# Fitting an antibody around a phenylalanine loop

A phenylalanine sits in a surface loop of 1-deoxy-D-xylulose-5-phosphate synthase from Cytophagales, an oily ring among polar neighbours. This protein, possibly represented here by a single domain, is the target for a series of antibody Fv mutants. All structures and binding effects come from computation, so experiments could tell a different story.

Target sequence: MKSRIMYLENKETGEARIGRVTFSRTFQTIYYRDKTFHRAGSEKIQGNFFDAETREEYWISGCKKKGSDYHWSNKVPVAIDDDVKVEYWTSIRGAEEKIT

Starting design: VH: QVQLVQSGAEVKKPGASVKVSCKASGYTFNNRLINWVRQATGQGLEWMGWIMPEFDDTGYAQKFQGRVTMTRNTSISTAYMELSSLRSEDTAVYYCARTSDDDDYITLAYWGQGTTVTVSS VL: QSVLTQPPSVSAAPGQKVTISCSGSSSNIGKGGVSWYQQLPGTAPKLLIYDNNKRPSGIPDRFSGSKSGTSATLGITGLQTGDEADYYCGTQDASVGGTVVFGGGTKLTVL

Co-folded model of the target and the binder:
Amino acid sequence: MKSRIMYLENKETGEARIGRVTFSRTFQTIYYRDKTFHRAGSEKIQGNFFDAETREEYWISGCKKKGSDYHWSNKVPVAIDDDVKVEYWTSIRGAEEKIT
Amino acid sequence: QVQLVQSGAEVKKPGASVKVSCKASGYTFNNRLINWVRQATGQGLEWMGWIMPEFDDTGYAQKFQGRVTMTRNTSISTAYMELSSLRSEDTAVYYCARTSDDDDYITLAYWGQGTTVTVSS
Amino acid sequence: QSVLTQPPSVSAAPGQKVTISCSGSSSNIGKGGVSWYQQLPGTAPKLLIYDNNKRPSGIPDRFSGSKSGTSATLGITGLQTGDEADYYCGTQDASVGGTVVFGGGTKLTVL
């Protein structure tokens, strides 16, 4: 299964990150670091996935390609995992000058 | 009711390409894989690949890598399979199929009616 | 040459029972969930069994599935003339993620 750089926002804490995820065969489960997320079915939640262990609600989506460094409804900068910083800025945002 | 309706039969010459469509209804199109499976006359089922419409991500069987392209148009809930450089052995019925609701494995629960593609000179 | 091996044909009389075998390997049946498909003449395949032994809604309980090691079995009891069809096993091969493999198919004749 291919990996993908994605945006992950915990809807309970507001913490958001850009990180590398992998998927289950059917794309109903996302794996990120030591966490497992299941796709929310018909459940009415603030996000589209939930943490399998904690049941915290998450919004997990493709990365924003243009605009500010702030994400969707969050006014603070999004944390970018070190292992994806170069690929994120060069291949997704097209802003190599922002690599730190 | 989950339903997959495919485009009509095609007759093609060797070297041409064919693009088969699969229009889905009765579920959230973006959230489930669409698989493509073909079957030559009197032969078994042959898996070609899948597309995940949400991410436009694909996985192709190695046999078809380089000749097959799977795409979708989410605004009309339609998946497409295009096979290029057609040969006579590509003559088959081509099916689209959606995974089941409740498994962790790719299990093909809902099938289109099939599209006959005939490749002849 | 199918990755999964099935007998090419089986037959039995109405009312009898039949089993159809599906032989694979540790990289597919040994690790994955097995599905079974019925294909009536001139129609698309239909899912009968998924995840080794589970039936979708609308499939009668005379159809059953089991798995042991690297082999799977479809059982059909109370055979009816309408069961005359081709039957395929399917699973995923763990050596290439997302790869679906099928058996070669078994033609069931009800005599």

Numbering runs sequentially along each chain. Antibody residues are marked VH or VL, and unmarked residues belong to the target. At the start, VH Leu33, Trp50 and Met52 surround the target's Phe27. Each mutant is built on the best design so far and compared with it.

## The arginines flanking the loop

VH Ile106, in CDR-H3, only grazes Arg25 and Thr26. What comes of changing VH isoleucine 106 to threonine?

Result: The predicted effect is negative, and the starting design stays. No reliable pose emerges, and such faint original contacts do not explain the loss.

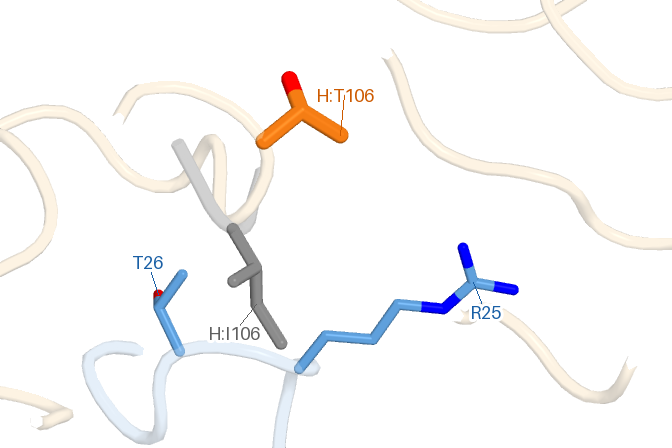
VH isoleucine 106 to threonine near Arg25 and Thr26, with the old side chain gray, the new one orange and target residues blue. Each close-up shows one of several predicted models, with close polar atoms joined by dashes; only those that persist from model to model count as bonds in the text.

VH Glu54, in CDR-H2, forms a salt bridge with Arg39. What if its charge is reversed, with VH glutamate 54 to arginine?

Result: The replacement is predicted to impair binding and is dropped. Its pose is uncertain, but it probably trades an attraction for repulsion between two arginines.

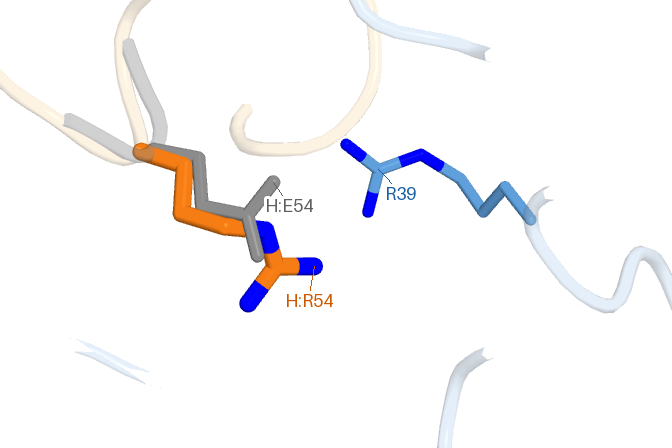
VH glutamate 54 to arginine beside Arg39, overlaid on the earlier pose.

VH Trp50 rests against Phe27 and VH Tyr105 against Arg25, while VH Arg32 brushes Gln28 and VH Asp104 brushes Arg25 and Thr26. How does a mutant fare with VH arginine 32 to glycine, tryptophan 50 to serine, aspartate 104 to leucine and tyrosine 105 to arginine?

Result: The predicted effect is negative, with no dependable pose, so none is kept. Losing aromatic contacts is a plausible cause, though no single replacement can be blamed.

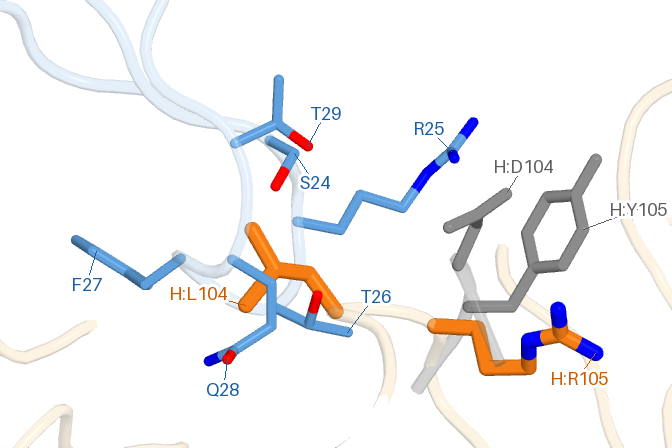
VH aspartate 104 to leucine and tyrosine 105 to arginine along target Ser24 to Thr29, overlaid on the earlier pose.

## CDR-H2 and the patch beside Phe27

VH Asp57 makes only glancing contact with Arg4 and Phe27. What does VH aspartate 57 to phenylalanine do?

Result: It is predicted to improve binding and is carried forward. The ring lies against Arg4, Met6, Phe23 and Phe27. Nearby, VH Phe55 gains Ser61 but loses Phe27 and its backbone hydrogen bond to Arg4, while VH Tyr105 eases off Arg25. Covering this largely nonpolar patch apparently outweighs those losses.

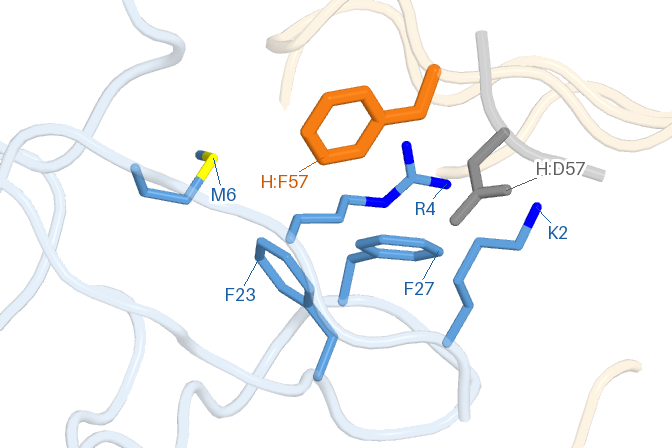
VH aspartate 57 to phenylalanine with Arg4, Met6, Phe23 and Phe27.

With VH Phe57 on that patch, VH Met52 touches Phe27, VH Tyr105 skims Thr26, and VL Gln92 hydrogen-bonds to Arg25. What follows from VH methionine 52 to glycine, phenylalanine 57 to isoleucine and tyrosine 105 to arginine, plus VL glutamine 92 to alanine?

Result: The set has a strongly negative predicted effect and is discarded. The mutant cannot be placed reliably; thinner packing around Phe27 may contribute.

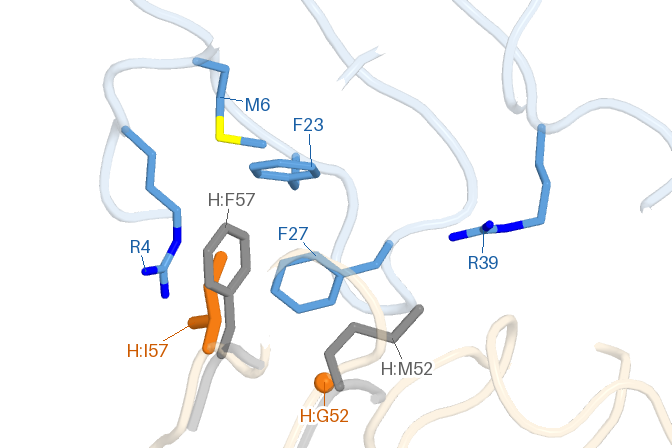
VH phenylalanine 57 to isoleucine and methionine 52 to glycine near Met6, Phe23 and Phe27, overlaid on the earlier pose.

What about VH phenylalanine 57 to arginine alone, exchanging the ring that meets Arg4, Met6, Phe23 and Phe27?

Result: This is predicted to impair binding severely, and the phenylalanine stays. No trustworthy pose is available, but a positive charge probably suits neither the nonpolar patch nor Arg4.

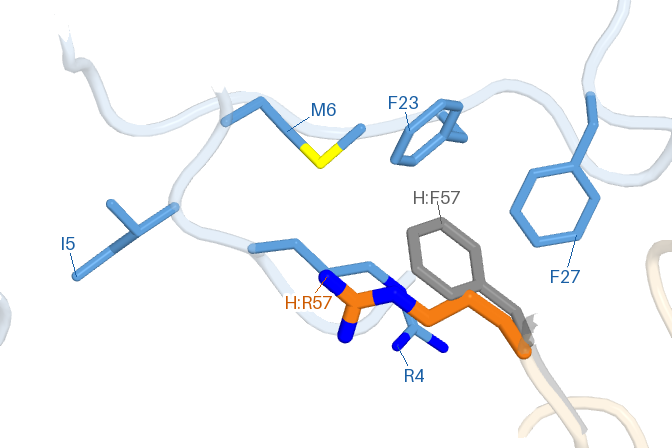
VH phenylalanine 57 to arginine near Arg4, Met6, Phe23 and Phe27, overlaid on the earlier pose.

## CDR-H1 beside Gln28

VH Arg32 now leans on Gln28. What happens with the much shorter side chain of VH arginine 32 to serine?

Result: The predicted effect is positive, making this the best design so far. The serine has no steady target contact, but CDR-H3 rearranges. VH Asp101 meets Gln28, VH Asp102 takes over a backbone hydrogen bond to Thr26 from VH Asp103, and the latter moves from Gln28 to Ser24. The benefit may therefore be indirect and depend on this particular CDR-H3.

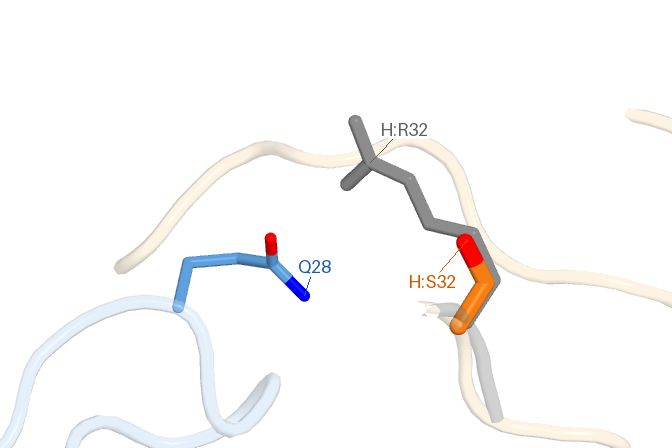
VH arginine 32 to serine beside Gln28.

## CDR-H2 and CDR-H3 across strands and loop

VH Phe55 contacts Met6, Phe23, Phe49 and Ser61, and VH Asp103 hydrogen-bonds to Ser24, Thr29 and, backbone to backbone, Arg25. VH Thr58 just reaches Arg4, as VL Gln92 does Arg25. What is the effect of VH phenylalanine 55 to leucine, threonine 58 to aspartate and aspartate 103 to glycine, with VL glutamine 92 to leucine?

Result: Together they are predicted to impair binding and are set aside. The antibody docks differently: VH Leu55 meets Phe23, Phe49 and Arg39, while VL Leu92 lands on Gln46 and Trp72. Losing the hydrogen bonds of VH Asp103 may help unseat the earlier pose.

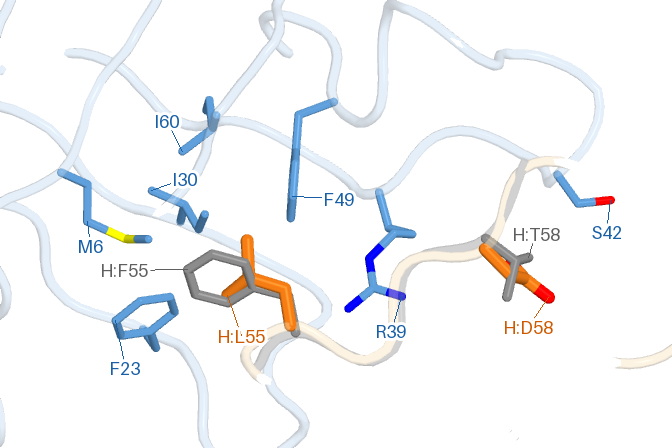
VH phenylalanine 55 to leucine and threonine 58 to aspartate near Phe23, Arg39, Ser42 and Phe49, with the old binder overlaid on the new pose.

VH Phe57 still covers Arg4, Met6, Phe23 and Phe27. How does the reversal, VH phenylalanine 57 to aspartate, compare?

Result: Its predicted effect is negative, so the ring remains. The aspartate forms a salt bridge with Arg4, and VH Phe55 returns to Arg4 and Phe27, but VH Glu54 loses a hydrogen bond to Asn48. A charge pair here seems worth less than covering the patch.

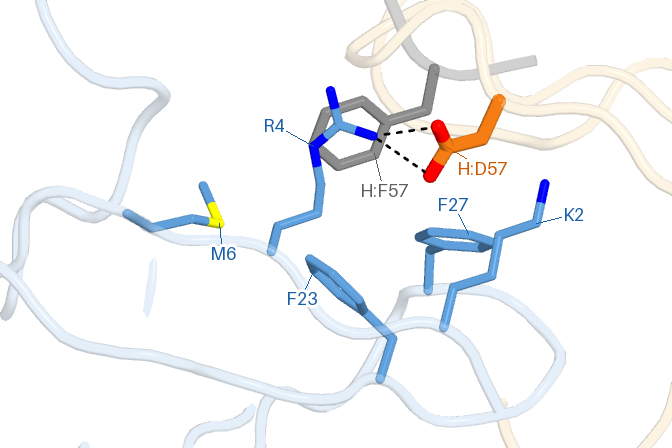
VH phenylalanine 57 to aspartate with Arg4, Met6, Phe23 and Phe27.

VH Asn31 hydrogen-bonds to Gln28 and Arg39, VH Phe55 lies on the strands around Phe23, VH Asp101 touches Gln28, and VH Tyr105 grazes Arg25 and Thr26. What about VH asparagine 31 to tryptophan, phenylalanine 55 to tyrosine, aspartate 101 to leucine and tyrosine 105 to glutamate?

Result: The combination is predicted to impair binding and is not kept. VH Trp31 spreads over Arg39 and Gly41 to Glu43, VH Tyr55 hydrogen-bonds to the Ile60 backbone, and VH Glu105 pairs with Arg25. These gains may not repay the lost hydrogen bond to Arg39 and reduced packing against Phe23 and Gln28.

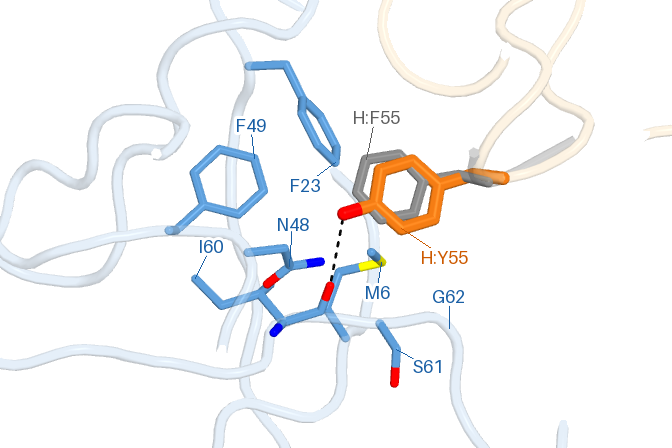
VH phenylalanine 55 to tyrosine among Met6, Phe23, Ile60 and Ser61.

VH Phe57 and VH Asp103 hold the patch and loop as before, VH Ser100 brushes Thr26, and VH Asp104 has a backbone hydrogen bond to Arg25. What comes of VH phenylalanine 57 to leucine, serine 100 to methionine, aspartate 103 to alanine and aspartate 104 to lysine?

Result: A negative predicted effect leaves the best design so far unchanged. VH Leu57 misses Met6, and VH Ala103 and Lys104 lose their predecessors' hydrogen bonds. Either loss could matter.

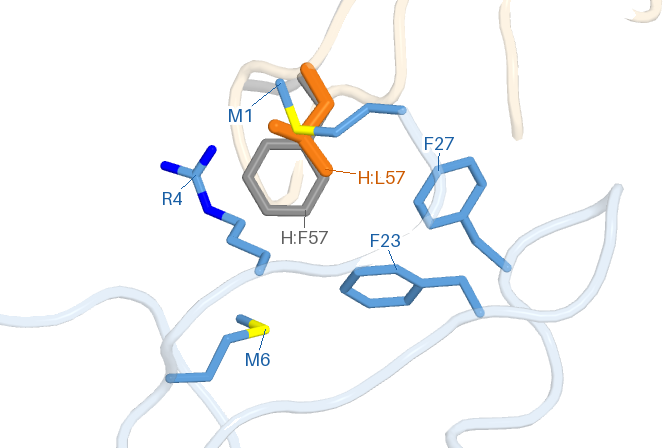
VH phenylalanine 57 to leucine with Arg4, Met6, Phe23 and Phe27.

## The partners of Arg39, Arg25 and Phe27

VH Glu54 pairs with Arg39 and hydrogen-bonds to Asn48. How does VH glutamate 54 to tryptophan fare?

Result: The predicted effect is strongly negative, with no convincing pose, and glutamate stays. As with arginine here, losing the salt bridge is a likely reason.

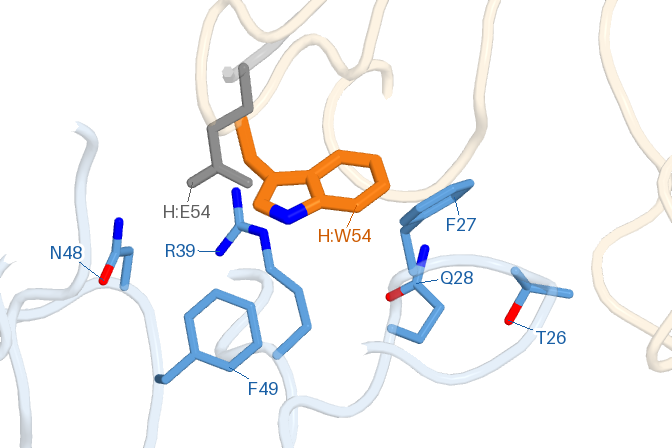
VH glutamate 54 to tryptophan near Arg39, Asn48 and Phe49.

VL Gln92, in CDR-L3, touches Arg25 only lightly. What does VL glutamine 92 to lysine bring?

Result: Lysine is predicted to impair binding greatly and is dropped. The pose is unresolved, though repulsion from Arg25 could explain why so light a contact matters.

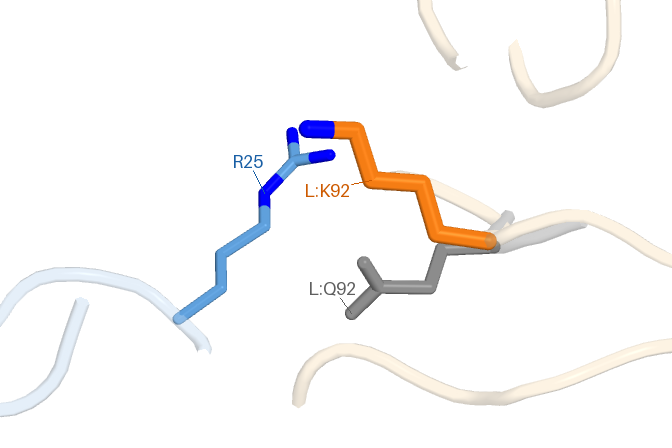
VL glutamine 92 to lysine beside Arg25, overlaid on the earlier pose.

VH Leu33 nestles against Thr26 and Phe27. What happens on swapping isomers, with VH leucine 33 to isoleucine?

Result: Leucine stays, because the predicted effect is large and negative. Branching closer to the backbone may spoil the fit, but there is no reliable pose to confirm that.

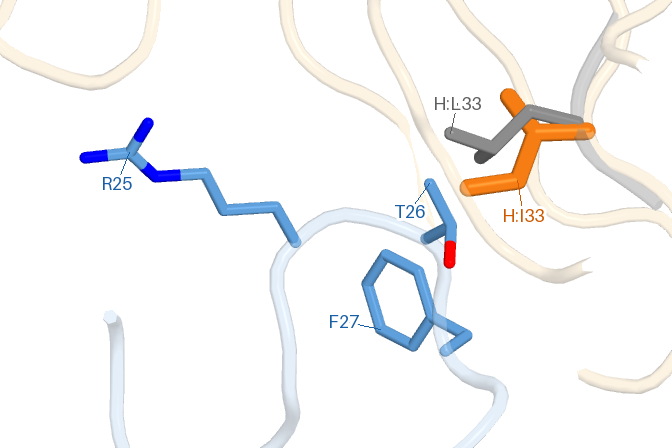
VH leucine 33 to isoleucine near Thr26 and Phe27, overlaid on the earlier pose.

## Around Thr26 and the neighbouring patch

VH Ser32 and Thr99 have no lasting target contacts, VH Asp103 bonds to Ser24, Arg25 and Thr29, and VH Tyr105 skims Arg25 and Thr26. What follows from VH serine 32 to arginine, threonine 99 to isoleucine, aspartate 103 to proline and tyrosine 105 to glutamine?

Result: The set is predicted to improve binding, and all four are carried forward. VH Ile99 meets Thr26, VH Pro103 makes a backbone hydrogen bond to it, and VH Ile106 settles against Arg25 and Thr26. VH Arg32 hydrogen-bonds to Gln28 despite lying near the like-charged Arg39, while VH Gln105 remains peripheral. Closer packing around Thr26 may be responsible, but no replacement earns individual credit.

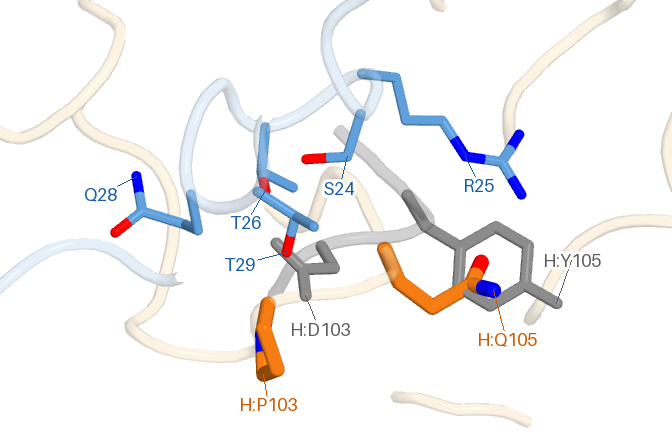
VH aspartate 103 to proline and tyrosine 105 to glutamine near Ser24, Arg25 and Thr26.

VH Phe57 remains against Arg4, Met6, Phe23 and Phe27. What does an added hydroxyl do, in VH phenylalanine 57 to tyrosine?

Result: The predicted effect is negative, and phenylalanine is retained. The pose shifts, the tyrosine hydrogen-bonds to Gln28, and VH Asn31 loses its bonds to Gln28 and Arg39. The nonpolar patch probably accommodates a hydroxyl poorly.

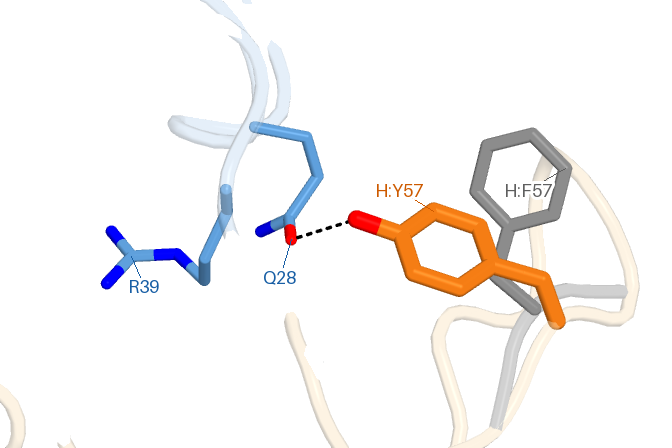
VH phenylalanine 57 to tyrosine with Gln28 and Arg39, the old binder overlaid on the new pose.

## What this target wants

The best design overall carries VH aspartate 57 to phenylalanine, threonine 99 to isoleucine, aspartate 103 to proline and tyrosine 105 to glutamine. It is predicted to bind far better than the start, with a confidently modelled interface.

Final design: VH: QVQLVQSGAEVKKPGASVKVSCKASGYTFNNRLINWVRQATGQGLEWMGWIMPEFDFTGYAQKFQGRVTMTRNTSISTAYMELSSLRSEDTAVYYCARISDDPDQITLAYWGQGTTVTVSS VL: QSVLTQPPSVSAAPGQKVTISCSGSSSNIGKGGVSWYQQLPGTAPKLLIYDNNKRPSGIPDRFSGSKSGTSATLGITGLQTGDEADYYCGTQDASVGGTVVFGGGTKLTVL

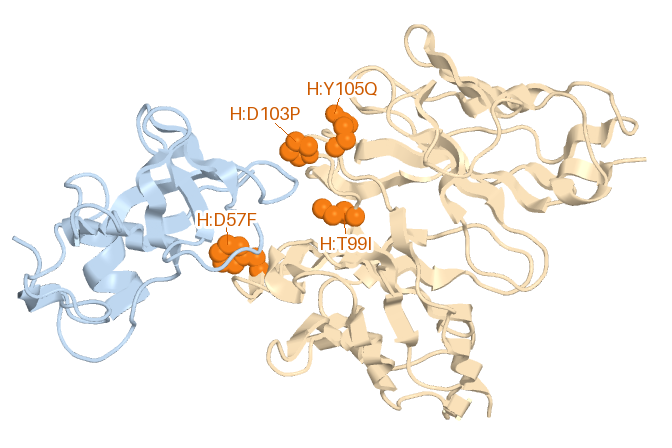
The final complex, with the target pale blue, the binder pale orange and side chains that differ from the start as orange spheres.

The predictions favor a nonpolar enclosure for Phe27, built from VH Leu33, Trp50, Met52 and Phe57, with VH Phe55 and Phe57 also covering the target's Met6 and Phe23. The evidence is clearest at VH 57, where phenylalanine outranks aspartate, arginine and tyrosine, and at VH 33, where leucine far outranks isoleucine.

Around that core, they favor an acidic VH Glu54 facing Arg39, a hydrogen-bonding VH Asn31 and a neutral VL Gln92 beside Arg25. Against Thr26 they favor VH Ile106, along with VH Ile99 and Pro103, though those two are supported only as part of a group. The preference at VH 32 may depend on CDR-H3.

They argue against positive charges facing the target's arginines at VH 54, VH 57 or VL 92, and against giving up nonpolar coverage of the patch to gain a salt bridge or hydrogen bond.